# A nanobody against a DUF1330 protein

A leucine stands beside a glycine on one helix of the target, a DUF1330 domain-containing protein from Alphaproteobacteria. Around it lie strands and an acidic loop. All structures and outcomes here are computed; no binding has been measured.

Target: MAKGYMVVHLNVTDPEQFERYREKVPATIAKYGGRYLVRGGAMETMEGDELPPRTVMLEFDSVEQAKAWYTSPEYQEIIGLRLGASTGQAQIVEGID

Starting nanobody, numbered sequentially rather than by an antibody scheme: EVQLVESGGGLVQPGGSLRLSCAASGFTVSKARTAWFRQAPGKEREFVAESRPNLPPLYGASVVGRFTMSRDDSKNTVYLQMNSLRAEDTAVYYCAADLKIGGRYPHRYWGQGTLVTVSS

The predicted pose of the binder on its target:
């Protein structure tokens, strides 16, 4: 069964608020069986326009499970902390199987 | 050059409705991610709504089902229709847009805000 990946590129604009998000989000991810693969690791632009400087990658058992986490009451209660403290993009991507 | 000007705030009774407008200049709203945020006194800025390409807007949990985000491309204006207002909706409401102007990636630009007070 193909894994599901949440891939996020962010520019943090309010570090204090973002830290409050960072403290709360791991529990929501764990509840839905997700795990961090990348959590703000060092980043180098190899081609094209620079992406926002913070990358997060999460792995879930499936795309459906990644979507279940994203739309969950637990995550939706805190998503506003991230959206208010950062700009950027987020995608759910199907892995290979 | 980039401006976002909110209007339509005011005093309204609980259960009432208001429509906020955000007039944009210096960019085209249909080509940008636009959003609404609000900040009550002494609280963090809270996400309200965000436009998405080819999908309905994303709404904050506290407002979903009551607020509707829309836009009028001919007027380059974004709207927030607020129905079934409650006291906890009292806040300064901000329009925002994510724009890549002179930079490496999109940055968020904010309007000045418009005050909404929900009180009997």

The binder's framework residues Phe37 and Phe47 cover that leucine, target Leu83, while its third binding loop, CDR3, reaches the strands and acidic loop. Each round mutates the current lead, the best binder so far.

## Arg33→Leu + Asp98→His

Arg33 hydrogen-bonds to the backbone of target Gly88, and Asp98 rests against target Thr87. Next to the starting design, the variant is predicted to bind worse. No reliable pose emerges, so neither mutation can be singled out.

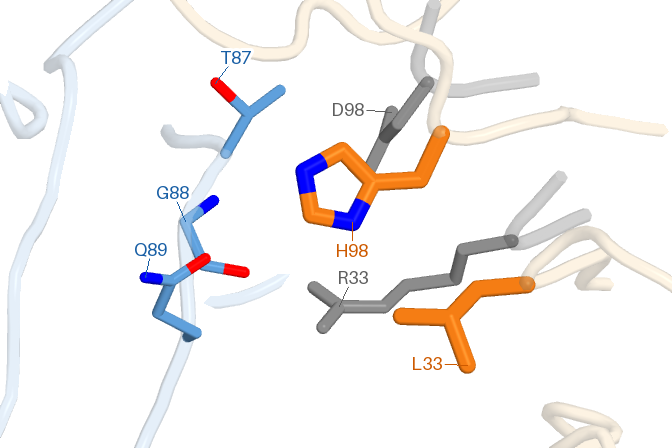
Asp98→His and Arg33→Leu near target Thr87 and Gly88, with old side chains gray, new ones orange and target residues blue. The close-ups each come from a single predicted structure, whose polar contacts are dashed; only those that persist from model to model count as bonds in the text.

## Tyr59→Arg + Tyr105→Phe + Arg108→His

Tyr59 grazes target Gln76, Tyr105 lies against target Asn11 and Leu51–Pro53, and Arg108 hydrogen-bonds to target Leu83's backbone. The modelled complex appears as stable as the current lead's, which stays. Phe105 keeps the ring's contacts and His108 the backbone bond, suggesting that tyrosine's hydroxyl is dispensable here.

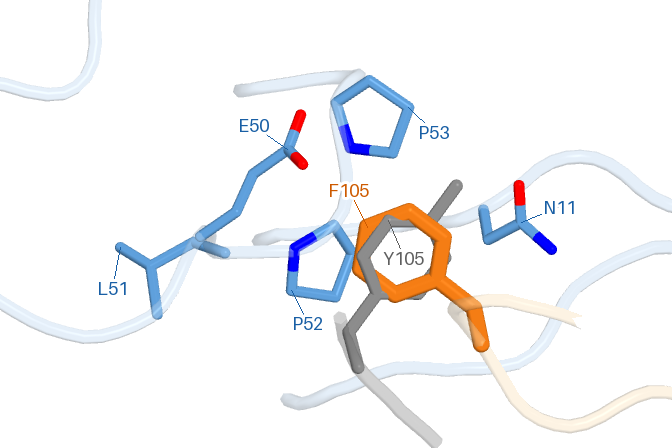
Tyr105→Phe beside target Asn11 and Glu50–Pro53.

## Leu58→Ile + Tyr59→Phe + Tyr105→Arg + His107→Met

Tyr105 meets the target's acidic loop, while the others only brush the target's helices or strands. These mutations greatly impair predicted binding, leaving no dependable pose. Arginine may suit the nonpolar target Leu51 and Pro52 poorly, though it is not tested alone.

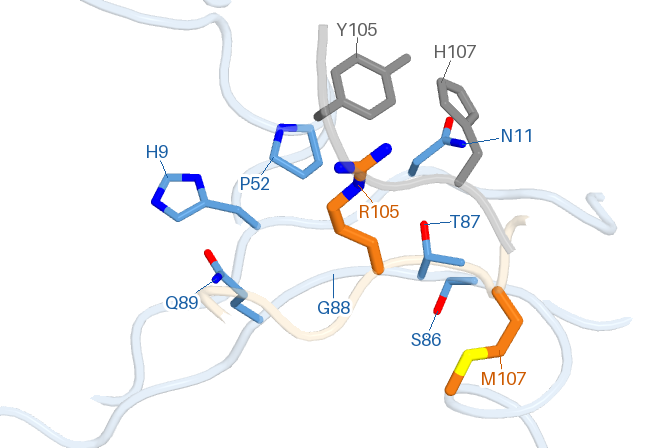
Tyr105→Arg and His107→Met, overlaid on the earlier pose, near target Asn11, Pro52 and Thr87.

## Arg33→Asn + Lys100→Arg

Arg33 bonds to target Gly88, whereas Lys100 has no steady partner. Judged against the current lead, the predicted hold is firmer, and both mutations carry forward. Asn33 gives up the bond, Arg100 skims target Gln89, and binder Glu44 gains a hydrogen bond to target Gln17. The Gly88 bond seems expendable, but the contacts do not clearly explain the gain.

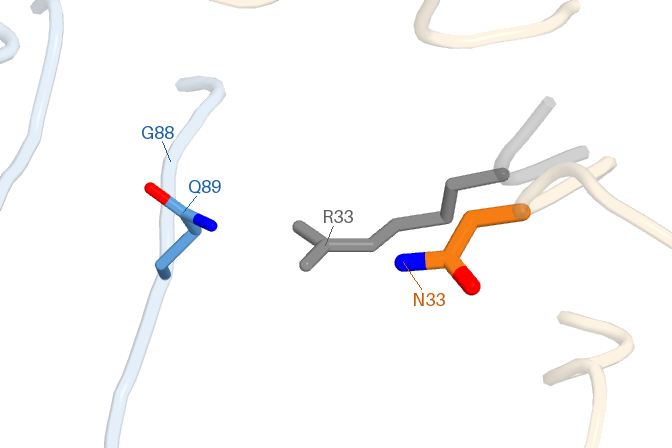
Arg33→Asn near target Gly88 and Gln89.

## Glu50→Ile + Arg104→Pro + Arg108→Lys

Binder Glu50 grazes target Leu83, Arg104 forms a salt bridge with the target's own Glu50, and Arg108 bonds to the backbone of target Leu83 and Ser86. The mutations leave the computed hold about as it was, and the lead stands. Lys108 preserves the backbone bonds. Pro104 loses the salt bridge, which is either unimportant or compensated.

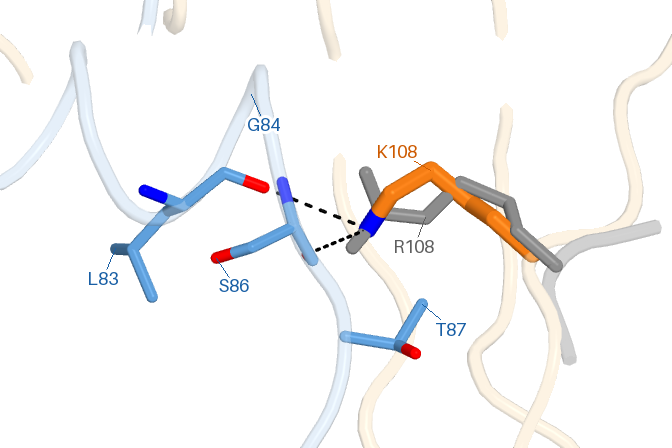
Arg108→Lys beside target Leu83, Ser86 and Thr87.

## Glu50→Ile + Pro106→Ala + His107→Gln + Arg108→Lys

Binder Glu50 and Arg108 meet target Leu83, Pro106 makes a backbone bond to target Thr87, and His107 brushes target Asn11. The variant is predicted to bind better and becomes the current lead. Ile50 now packs against Leu83, a natural nonpolar match, and Ala106 adds a backbone bond to Asn11. Either may help, but the credit is shared.

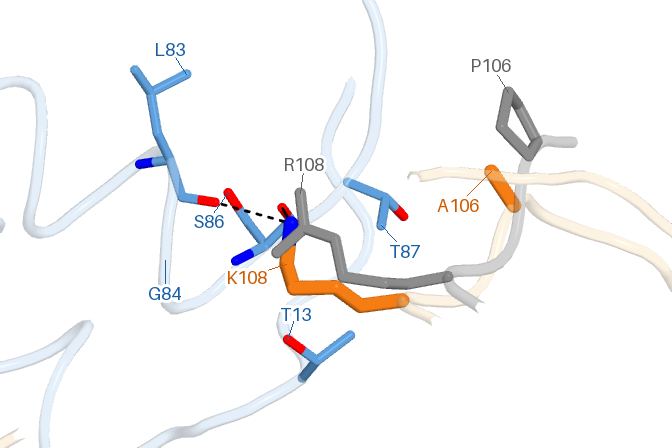
Arg108→Lys and Pro106→Ala near target Leu83, Ser86 and Thr87.

## Ile50→Leu + Tyr105→Thr

Ile50 sits against target Leu83, and Tyr105 spans target Asn11 and Leu51–Pro53 while hydrogen-bonding to target Glu50. The modelled complex appears less stable than the current lead's. Leu50 keeps its contact, but Thr105 reaches only Asn11 and Pro52. Threonine is probably too small to cover this patch.

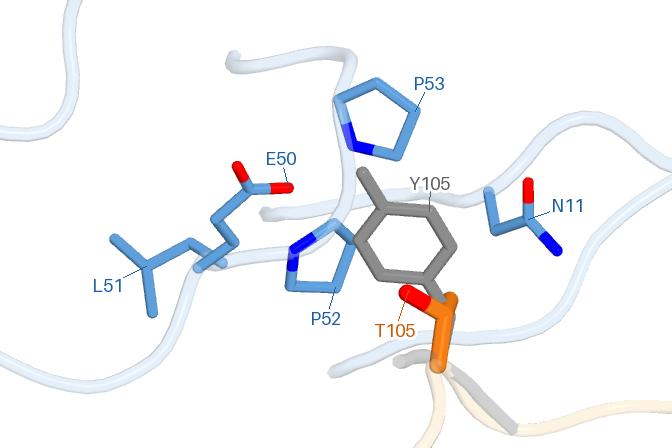
Tyr105→Thr beside target Asn11 and Glu50–Pro53.

## Leu58→Lys + Ala106→Pro

Leu58 lightly touches target Tyr70, Gln76 and Ile79, while Ala106 bonds to target Asn11 and Thr87. The pair sharply impairs predicted binding. Pro106 retains those backbone bonds, whereas Lys58 only grazes Tyr70. A charge beside this largely nonpolar surface is a plausible cause, although proline may contribute.

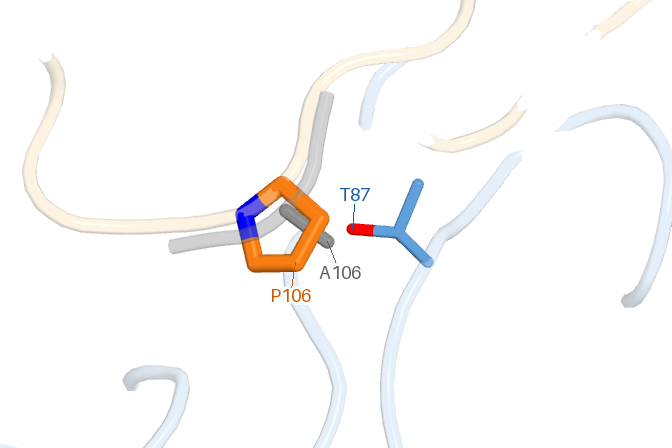
Ala106→Pro beside target Thr87.

## Leu99→Val + Arg100→Lys + Tyr105→Ile

Leu99 has no steady contact, Arg100 now pairs with target Asp49, and Tyr105 covers the neighboring loop residues. The predicted hold is firmer, making this the current lead. Lys100 drops the salt bridge, and Ile105 packs against target Asn11, Leu51 and Pro52. A branched hydrocarbon may suffice there, though fewer contacts hardly explain an improvement.

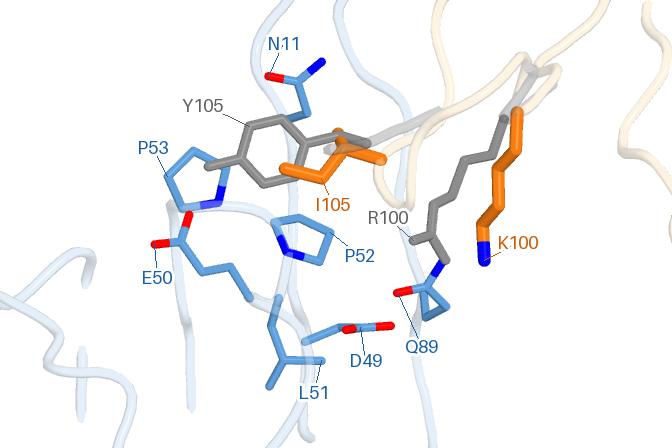
Tyr105→Ile and Arg100→Lys near target Asn11, Asp49–Pro53 and Gln89.

## Asp98→His + Arg104→His + Ile105→Thr + Ala106→His

Asp98 and Ala106 contact target Thr87, Arg104 now pairs with target Asp49, and Ile105 covers target Leu51. These mutations leave the computed hold far looser, with no trustworthy pose. Asp98→His and Thr105 both appeared in earlier setbacks, and histidine may crowd position 106.

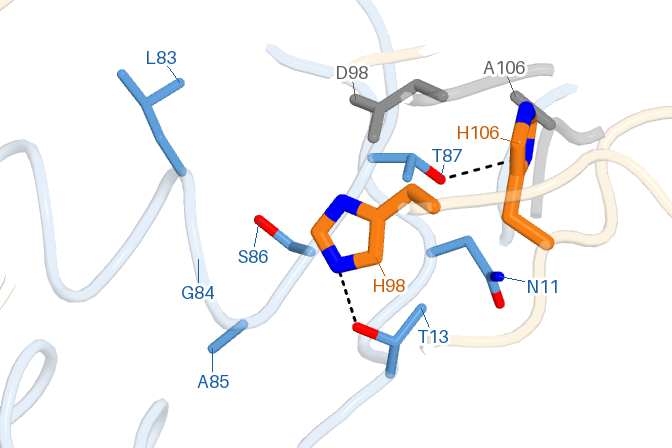
Asp98→His and Ala106→His near target Asn11 and Leu83–Thr87.

## Asp98→Glu + Ile105→Leu

Asp98 touches target Thr87, and Ile105 meets target Asn11, Leu51 and Pro52. Next to the current lead, the variant is predicted to bind far worse. Glu98 gains a bond to target Gly88, but Leu105 shifts to Pro52 and Pro53, and binder Arg45 loses target Asp14 and Gln17. Even conservative changes in length or branching may unseat CDR3.

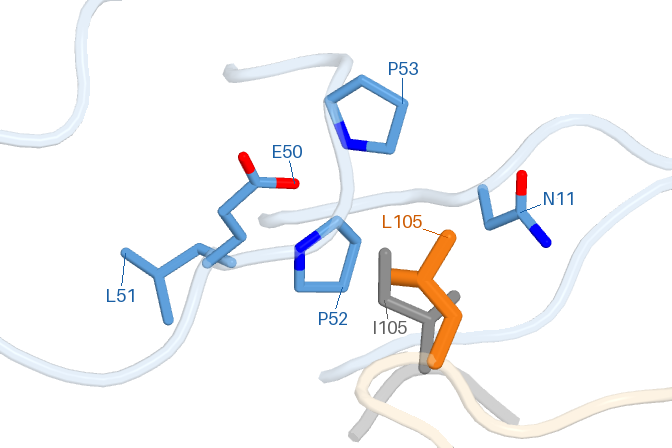
Ile105→Leu beside target Asn11 and Glu50–Pro53.

## Arg52→Trp + Leu58→Met + Arg104→Tyr

Binder Arg52 and Leu58 skim target Tyr70, and Arg104 forms a salt bridge with target Asp49. The modelled complex appears more stable, and the variant becomes the current lead. Met58 packs against target Tyr70 and Ile79, Trp52 brushes target Leu83, and Tyr104 hydrogen-bonds to Asp49. Flexible, nonpolar methionine plausibly fills space that leucine left open.

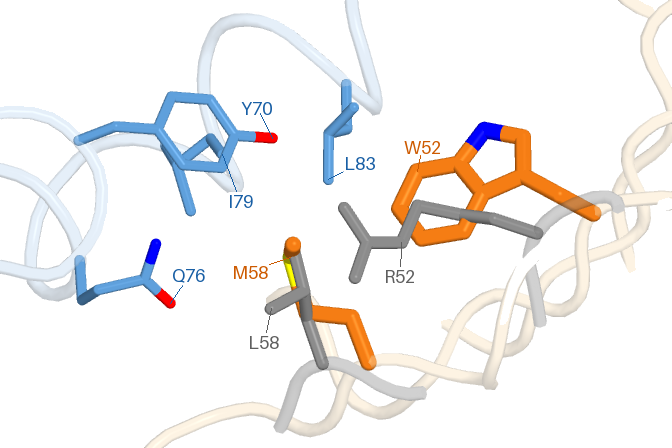
Leu58→Met and Arg52→Trp near target Tyr70, Ile79 and Leu83.

## Trp52→Val + Tyr104→Lys + Ile105→Tyr + Lys108→Gln

Trp52 grazes target Leu83, Tyr104 and Ile105 meet the acidic loop, and Lys108 touches target Thr13, Gly84 and Thr87. The mutations severely impair predicted binding. Gln108 keeps its backbone bonds but loses that packing, and binder Met58 leaves target Ile79. Lys104's new salt bridge to target Glu50 apparently cannot compensate.

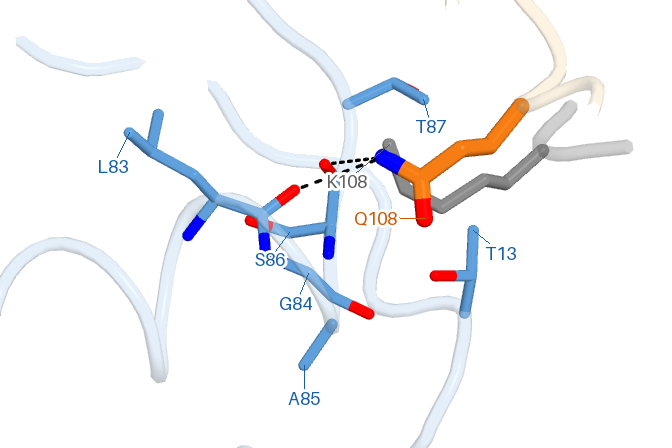
Lys108→Gln beside target Thr13 and Leu83–Thr87.

## Ala106→His + Gln107→His + Lys108→Ile

Ala106 bonds to target Asn11 and Thr87, Gln107 brushes both, and Lys108 bonds to target Leu83 and Ser86. Judged against the current lead, the predicted hold is far looser, and no credible pose remains. Isoleucine's side chain cannot donate hydrogen bonds, and His106 may be too bulky.

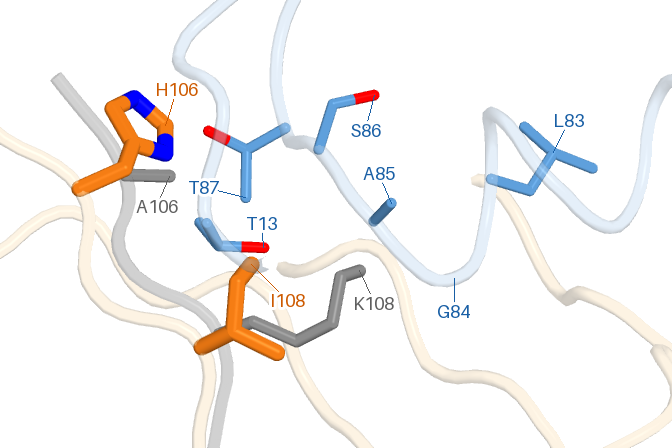
Lys108→Ile and Ala106→His, overlaid on the earlier pose, near target Thr13 and Leu83–Thr87.

## Ala106→Tyr + Lys108→Asn

Both original residues lie against target Thr87 and bond to the target's backbone or strand residues. The pair leaves the computed hold much looser, without a convincing pose. Tyrosine may crowd the strand, and asparagine may fall short of lysine's partners.

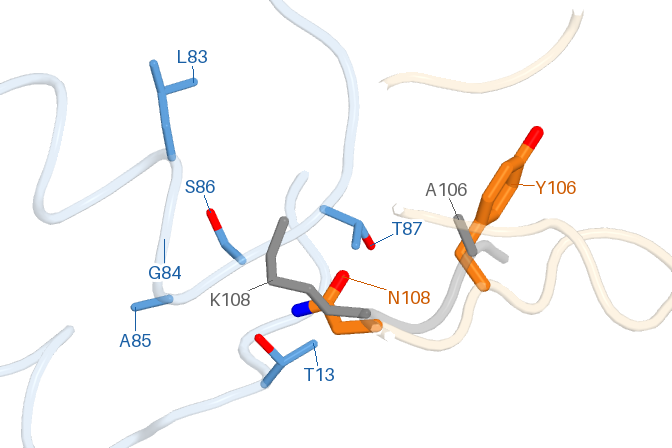
Lys108→Asn and Ala106→Tyr, overlaid on the earlier pose, near target Thr13 and Leu83–Thr87.

## Ile50→Met + Asp98→Ser + Tyr104→Trp + Ile105→Thr

These binder residues contact target Leu83, Thr87, Asp49 and Leu51, respectively. The variant is predicted to bind far worse than the current lead. With no reliable pose the cause is uncertain, though changing Asp98 and placing threonine at 105 again accompany a loss.

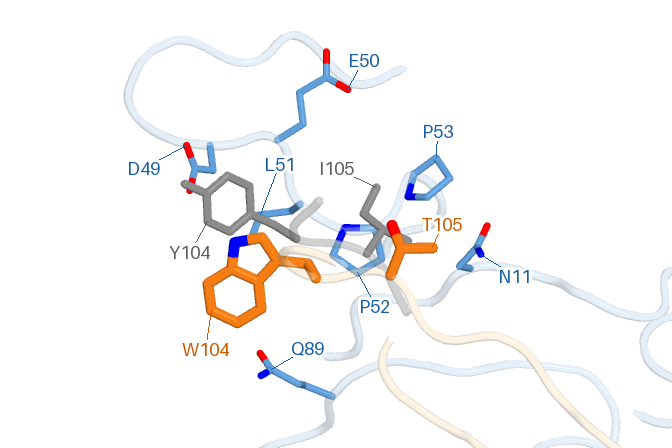
Ile105→Thr and Tyr104→Trp near target Asn11 and Asp49–Pro53.

## Ile50→Lys + Tyr104→Trp + Ala106→Leu

Ile50 packs against target Leu83, Tyr104 bonds to target Asp49, and Ala106 to target Asn11 and Thr87. The modelled complex appears far less stable. Lys50 brings a charge to Leu83, Trp104 loses the Asp49 bond, and Leu106 the Asn11 bond. Binder Ile105 also leaves target Asn11 and Leu51, suggesting that added bulk displaces CDR3.

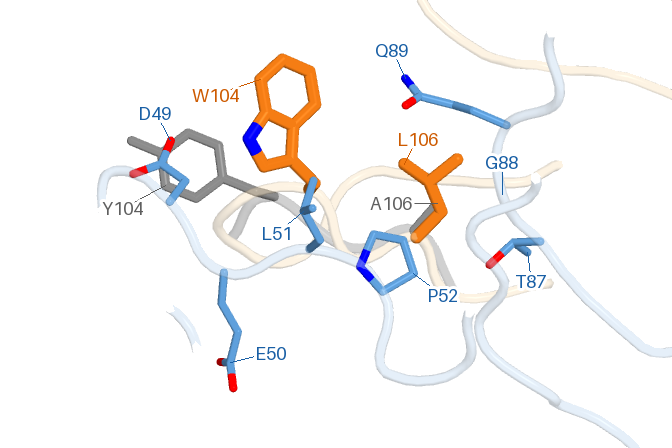
Tyr104→Trp and Ala106→Leu near target Asp49–Pro52 and Thr87.

## What the target wants

The best design is the lead produced by Arg52→Trp + Leu58→Met + Arg104→Tyr, with a confidently modelled interface and far better predicted binding than the start.

Final sequence: EVQLVESGGGLVQPGGSLRLSCAASGFTVSKANTAWFRQAPGKEREFVAISWPNLPPMYGASVVGRFTMSRDDSKNTVYLQMNSLRAEDTAVYYCAADVKIGGYIAQKYWGQGTLVTVSS

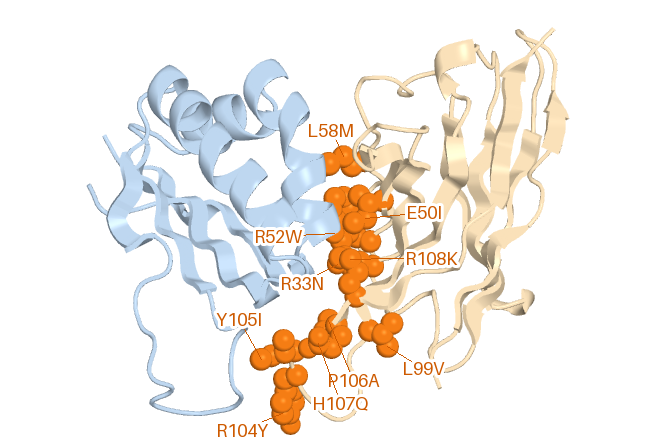
The final complex, with the target pale blue, the binder pale orange and side chains that differ from the start as orange spheres.

The predictions favor nonpolar cover for the target's helical face: binder Phe37, Phe47 and Ile50 around Leu83, and Met58 against Tyr70 and Ile79. Binder Glu44 and Arg45, never mutated, pair with target Arg20 and Asp14.

In CDR3, they favor Asp98 beside target Thr87, a hydrogen-bond donor such as Tyr104 facing target Asp49, and isoleucine at 105 against target Leu51 and Pro52. Position 106 seems to need a small residue that lets its backbone meet the strands, and 108 a donor such as lysine that both reaches the backbone of target Leu83 and Ser86 and packs nearby.

Because mutations always came in groups, these preferences are inferences. The predictions argue against lysine at 50 or 58, replacing Asp98, threonine at 105, bulk at 106, and asparagine, glutamine or isoleucine at 108.